Q: The target is the acyl carrier protein AsbD: MRREALKNAVLKIMTEKMELKNVTHLEETMRLNQDLYIDSVMMLQLIVYIEMDVKLCVPEDEVDPKAFLTVGSLLDFMEELQPLQDVNVNN
The starting nanobody, numbered sequentially along its chain: QVQLQESGGGSVQAGGSLTLSCAASGYTDGIIIEGWFRQAPGKENEGVAAILVSIGLTTYADSVKGRFTISRDNAKDTVYLRMNSLKPEDTAIYYCASIVFDPPTGTQTTYWGQGTQVTVSS

A model of the two together, with the target as the first chain:
Amino acid sequence: MRREALKNAVLKIMTEKMELKNVTHLEETMRLNQDLYIDSVMMLQLIVYIEMDVKLCVPEDEVDPKAFLTVGSLLDFMEELQPLQDVNVNN
Amino acid sequence: QVQLQESGGGSVQAGGSLTLSCAASGYTDGIIIEGWFRQAPGKENEGVAAILVSIGLTTYADSVKGRFTISRDNAKDTVYLRMNSLKPEDTAIYYCASIVFDPPTGTQTTYWGQGTQVTVSS
Repeated sequence: MRREALKNAVLKIMTEKMELKNVTHLEETMRLNQDLYIDSVMMLQLIVYIEMDVKLCVPEDEVDPKAFLTVGSLLDFMEELQPLQDVNVNN
Repeated sequence: QVQLQESGGGSVQAGGSLTLSCAASGYTDGIIIEGWFRQAPGKENEGVAAILVSIGLTTYADSVKGRFTISRDNAKDTVYLRMNSLKPEDTAIYYCASIVFDPPTGTQTTYWGQGTQVTVSS
């Protein structure tokens, strides 16, 4: 998935699923906590939505906490993920 | 149906330690986040620490990093918050929460504990 498409998917999750009404665009330098007010629980909610909506596999024990510093570090992390195997789940 | 029981709150001098516990029951299948929130007088509810149960991923508020540790005993369905180097600004009611996601429907449900008071005197 291209990086711009990943960024747009993250924006959609933030606005539609997490109801962050003040977020209209994402810059890669934005800090998730200090600039977007994403707290510790919301960071994990974001990860769950990345799996459910973006269909990316988040591996056990391979998540660097620094992935949650900025939008850019989150996108770097997402680019390393494998797609979830979708064996006709959406029939 | 999900029930959360908190324990371990109390009063401590600044620099002291406390460990909070939250025992969960009634889980069904789903993706589960367990976490701790706190609310100090006159302040908004703040997420403090959380764990994504399936993979053990933990997150912390910047204000508690290096001082607080979340952990889980999967056999007991119990999450712990070990709080070290406590400061007066950590004084709050601490709530255990469980967020259960149902992937087929995309829905989530949040369950809350009753809250436990932590008071840190200077």

A: Every structure here is a prediction, and every outcome is computed from those structures rather than measured.

Q: What does I31T+L57M do in the first round?

A: Predicted affinity is far lower. In the starting nanobody, CDR1 Ile31 rests against target Val48, and CDR2 Leu57 against target Leu44, Val63 and Phe68. The variant has no reliable pose. A more polar threonine or a more flexible methionine could weaken these hydrophobic contacts, but their effects cannot be separated.

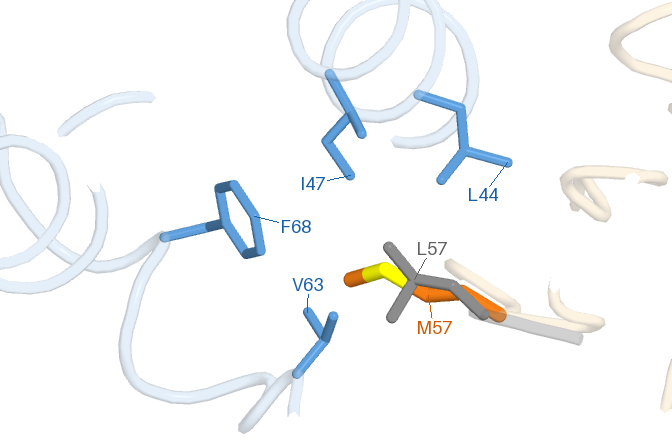
L57M near target Leu44, Ile47, Val63 and Phe68, with the old side chain gray, the new one orange and target residues blue. Only one of the repeated predictions is pictured each time, with dashes for its possible hydrogen bonds; a bond that most other predictions lack is treated as absent in the text.

Q: And L57Y alone?

A: It scores about level with the start, which remains the working design. Tyrosine keeps the contacts with target Leu44 and Val63 and trades Phe68 for Ile47. This patch apparently has room for an aromatic ring.

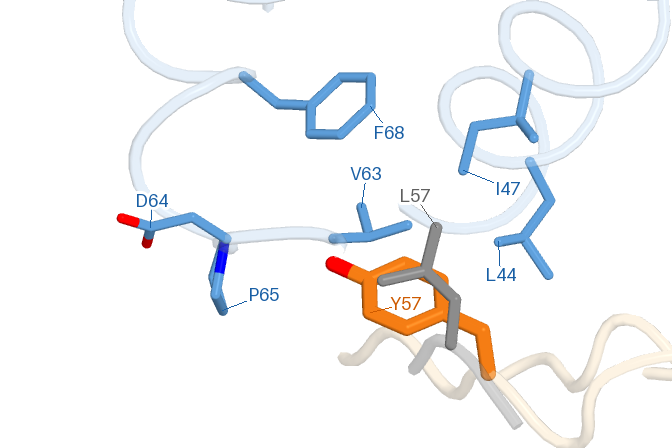
L57Y among target Leu44, Ile47, Val63 and Phe68.

Q: What about A50P+S54P+L57Y?

A: That comes out far behind in the prediction, with no dependable placement. In the starting CDR2, Ala50 sits against target Val41 and Leu44, while Ser54 only grazes target Glu60. Since L57Y alone is tolerated, suspicion falls on the prolines, which restrict the backbone and may distort the loop.

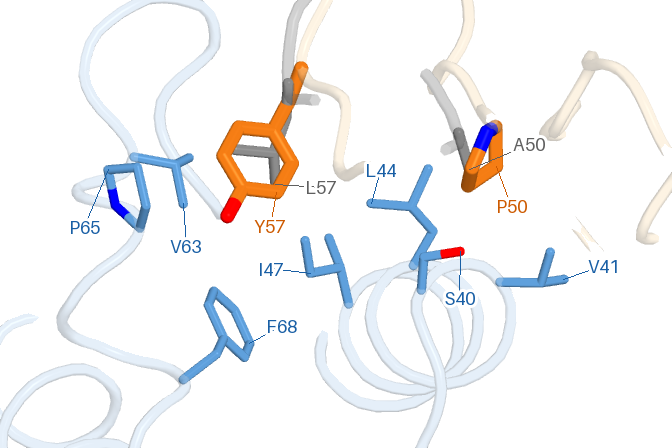
L57Y and A50P, with target Ser40, Val41, Leu44, Ile47 and Val63.

Q: How does A50P+P103F+G106V fare?

A: It scores below the working design. Binder Pro50 adds target Ser40 to alanine's contacts, and binder Thr59 gains target Met43. In CDR3, Pro103 and Gly106 previously just skim target Met52; now Phe103 presses against it, and Val106 meets both it and Tyr49. These added contacts do not explain the decline, though replacing a proline and a glycine might strain the loop.

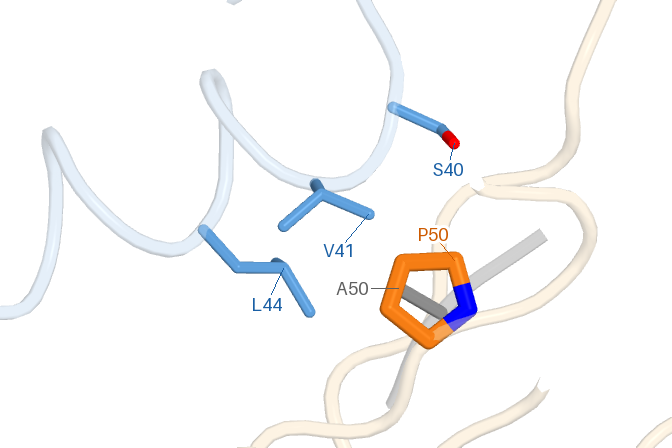
A50P beside target Ser40, Val41 and Leu44.

Q: What happens with I33L+I55A?

A: Predicted affinity falls steeply, and the complex becomes uncertain. The starting CDR1 Ile33 lies on a target helix, touching Leu44, Gln45 and Val48, while CDR2 Ile55 leans on target Glu60. Leucine branches differently and alanine is much shorter, so either could spoil the fit.

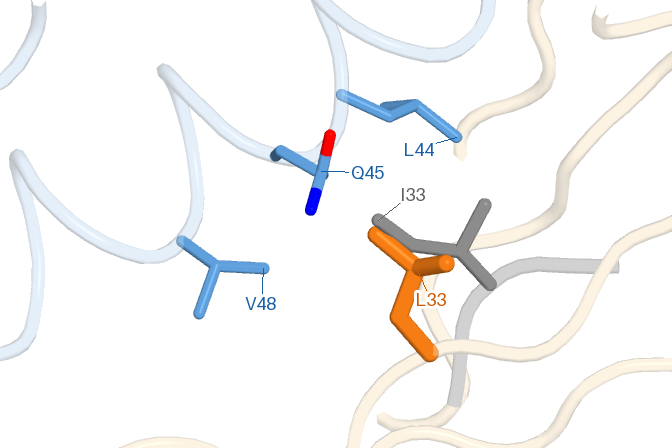
I33L against target Leu44, Gln45 and Val48.

Q: And I33V by itself?

A: It is far inferior by the score, again without a trustworthy pose. Valine keeps isoleucine's branching but is one carbon shorter. Together with the leucine variant, this suggests that the surface formed by target Leu44, Gln45 and Val48 suits isoleucine's particular length and shape.

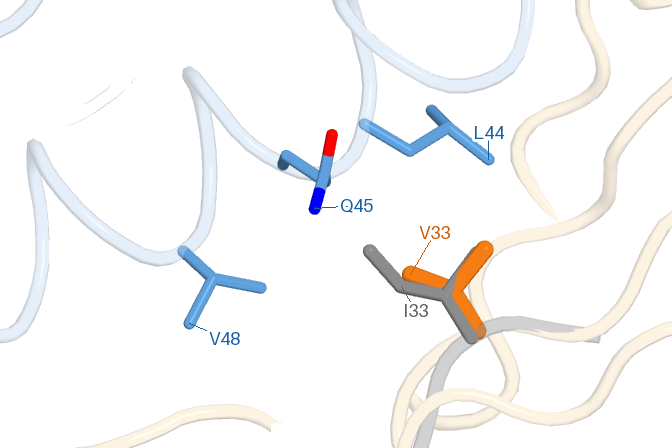
I33V facing target Leu44, Gln45 and Val48.

Q: Where does A50V+F101Y land?

A: Far below the working design in predicted affinity. CDR3 Phe101 normally covers target Gln45, Val48, Tyr49 and Met52, but this variant finds no convincing position. Tyrosine's hydroxyl may be awkward on that largely nonpolar surface, or valine may crowd target Val41 and Leu44 where alanine fits.

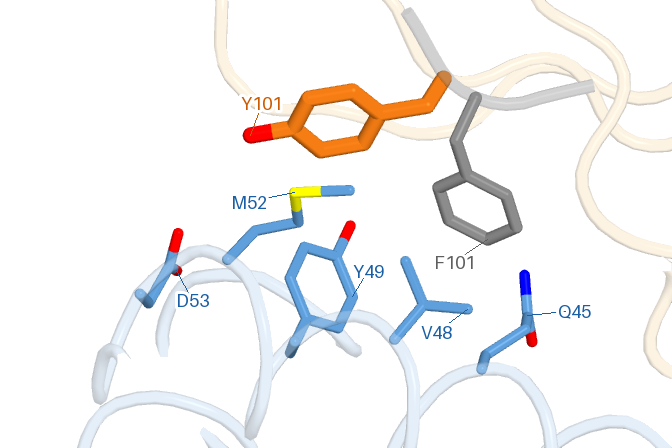
F101Y near target Gln45, Val48, Tyr49 and Met52.

Q: What does S54Y do?

A: Predicted affinity is lower. Serine's faint contact with target Glu60 gives way to a tyrosine with no consistent partner, and binder Leu52 loses its contact with target Val48. The ring may disturb CDR2 while contributing nothing to the interface.

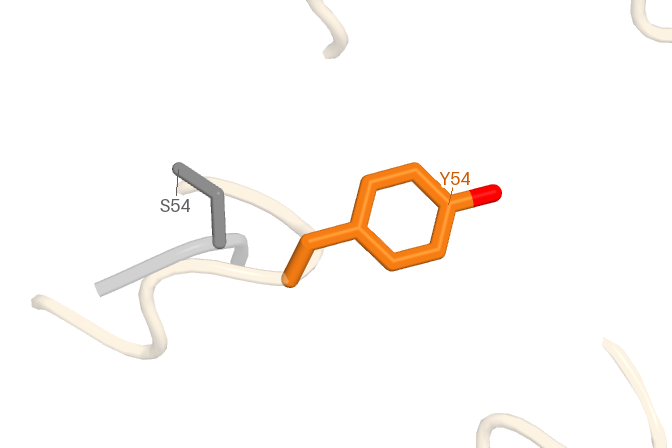
S54Y, with no target residue close enough to be drawn.

Q: How about L52F+Q108N?

A: The pair comes out far behind, and its predicted placement is unreliable. In the working design, CDR2 Leu52 nestles against target Leu44 and Val48, and CDR3 Gln108 hydrogen-bonds to target Gln45 and Tyr49. Phenylalanine may be too bulky, and asparagine has less reach, but neither is tested alone.

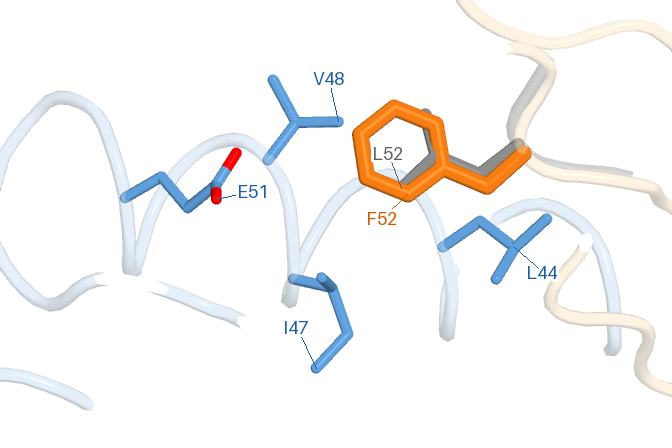
L52F laid onto the earlier design's pose, near target Leu44, Ile47, Val48 and Glu51.

Q: What comes of G106E?

A: A large fall in predicted affinity, with no well-defined complex. Binder Gly106 only brushes target Met52, so little direct contact is at stake. CDR3 may need glycine's backbone freedom or small size here, which would also fit the earlier decline involving G106V.

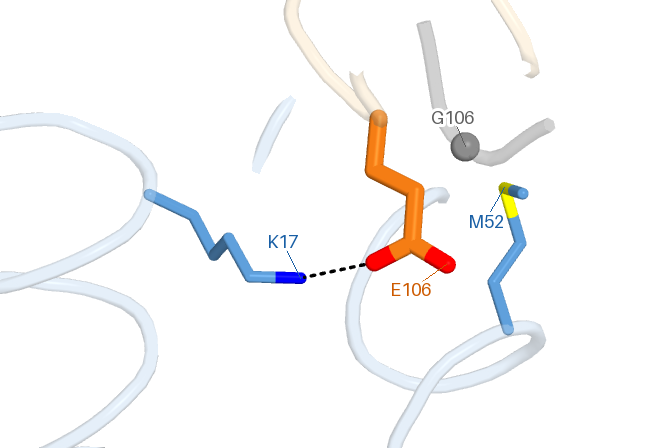
G106E near target Lys17 and Met52.

Q: And Q108S?

A: Predicted affinity rises, and this becomes the working design. Glutamine's hydrogen bonds to target Gln45 and Tyr49 disappear, leaving serine in only light contact with Tyr49. The contacts do not explain the gain, but those bonds are apparently dispensable.

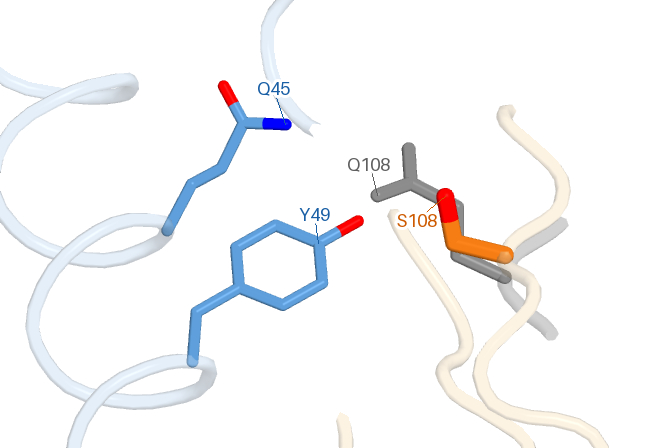
Q108S beside target Gln45 and Tyr49.

Q: With Ser108 in place, what does A50Y+T59H+P103L do?

A: It scores far below the working design and yields no credible pose. CDR2 Thr59 normally hydrogen-bonds to the backbone of target Ser40 and touches Ser40 and Leu44, next to where binder Ala50 sits. Two rings may overfill that space, while losing Pro103, at the edge of target Met52, could loosen CDR3.

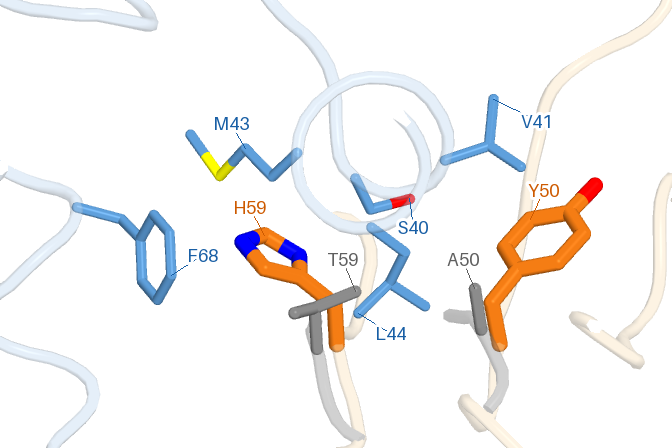
T59H and A50Y around target Ser40, Val41, Met43 and Leu44.

Q: What about L52F+T59Y+F101I?

A: Predicted affinity is much lower, and the binding arrangement is unresolved. Rings replace binder Leu52, which touches target Val48, and Thr59, which bonds to target Ser40. Meanwhile, isoleucine removes the ring spanning target Gln45, Val48, Tyr49 and Met52. Any of the three could be responsible.

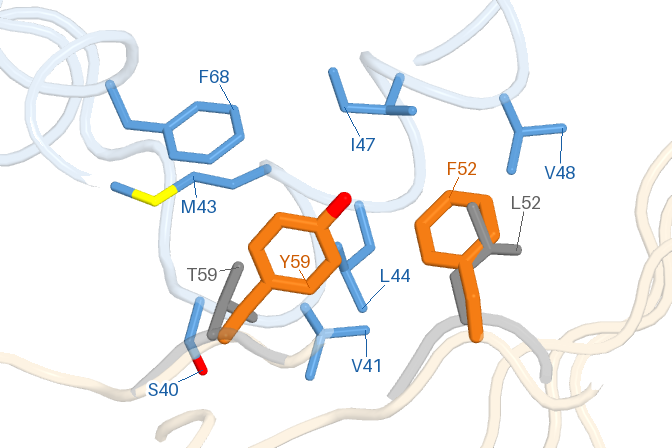
T59Y and L52F laid onto the earlier design's pose, near target Ser40, Leu44 and Val48.

Q: How does A50M+T59L compare?

A: It is far inferior by the score, with no settled pose. Leucine lacks the hydroxyl that threonine can offer the backbone of target Ser40, and methionine needs more room than alanine beside target Val41. Every variant altering binder position 50 or 59 so far fares worse, suggesting tight space, although each carries several mutations.

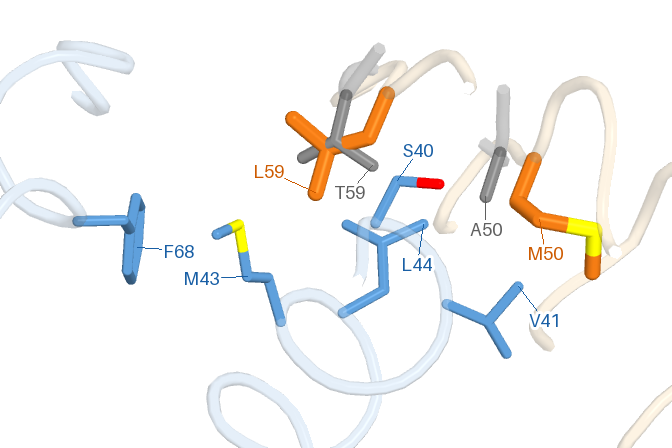
T59L and A50M by target Ser40, Val41, Met43 and Leu44.

Q: What follows from I55R+L57F+S108D?

A: This comes out ahead in the prediction and becomes the working design. Like isoleucine, binder Arg55 touches target Glu60, but it adds a salt bridge with Glu51 and hydrogen bonds to the backbone of Val58 and Pro59. Binder Phe57 keeps target Val63, trading Leu44 for Ile47 and Glu60.

In CDR3, Asp108 turns serine's light contact with target Tyr49 into a hydrogen bond, and the Gly106 backbone gains one to target Lys17. A positive charge plausibly suits the acidic region around target Glu51 and Glu60, but the three mutations share the credit.

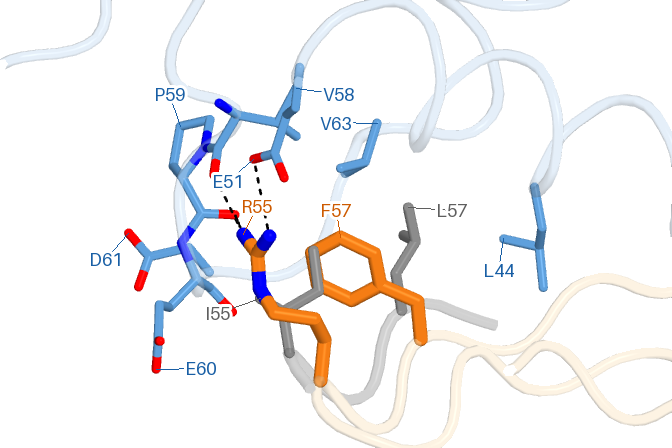
L57F and I55R with target Glu51, Val58, Pro59, Glu60 and Val63.

Q: Building on that, what does I99V+T110R do?

A: Predicted affinity is higher, so both CDR3 mutations are kept. Val99 preserves isoleucine's contact with target Gln45, and Arg110 hydrogen-bonds to that same residue, whereas threonine has no lasting contact.

Elsewhere, binder Phe37, Ala50 and Thr59 gain contacts with target Asp39, Ser40 and Met43, respectively. Binder Ile31 loses target Met52, Ile33 loses target Val48, and the binder's Gly47 backbone loses a hydrogen bond to target Asp39. Arginine's reach may help, but so may this resettling, and neither mutation is isolated.

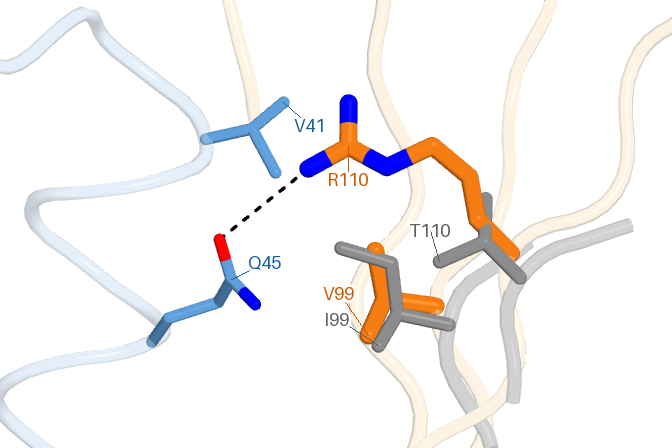
I99V and T110R near target Val41 and Gln45.

Q: Which design is best overall?

A: The one carrying I55R+L57F+I99V+Q108D+T110R, with position 108 changed by way of serine. It scores far above the start, and its interface is predicted with confidence.

Final sequence: QVQLQESGGGSVQAGGSLTLSCAASGYTDGIIIEGWFRQAPGKENEGVAAILVSRGFTTYADSVKGRFTISRDNAKDTVYLRMNSLKPEDTAIYYCASVVFDPPTGTDTRYWGQGTQVTVSS

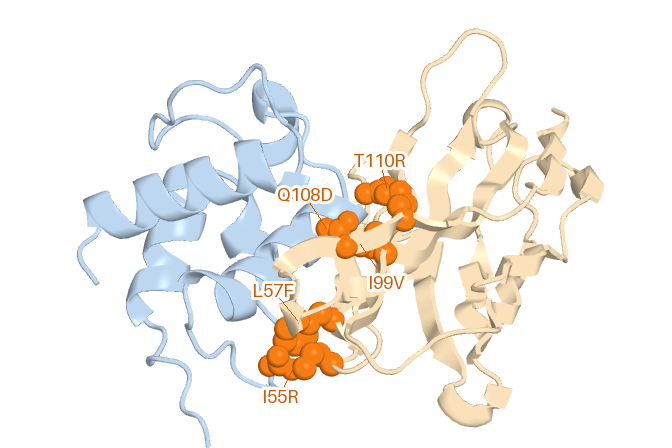
The whole final complex, with the target pale blue, the binder pale orange and side chains that differ from the start as orange spheres.

Q: What does this target want from a binder?

A: The predictions favor a close-fitting hydrophobic core over target Val41, Leu44, Gln45, Val48 and Tyr49. The binder supplies Ile31, Ile33, framework Phe37, Leu52, Val99 and the ring of Phe101, with the most direct evidence for isoleucine at 33. Near target Ser40, they favor keeping the small Ala50 and the hydrogen-bonding Thr59.

Around that core, the best-scoring design adds polar partners: Arg55 for target Glu51 and the nearby backbone, Asp108 for target Gln45 and Tyr49, and Arg110 for target Gln45. Binder position 57 accommodates an aromatic ring against target Ile47 and Val63. The retained mutations come from combinations, so their individual value is uncertain.

The predictions argue against shortening binder Ile33, putting tyrosine at 54 or putting glutamate in place of Gly106. More tentatively, they discourage prolines in CDR2, bulkier residues at 50, 52 and 59, and replacing Phe101. Extra contacts alone do not guarantee higher predicted affinity.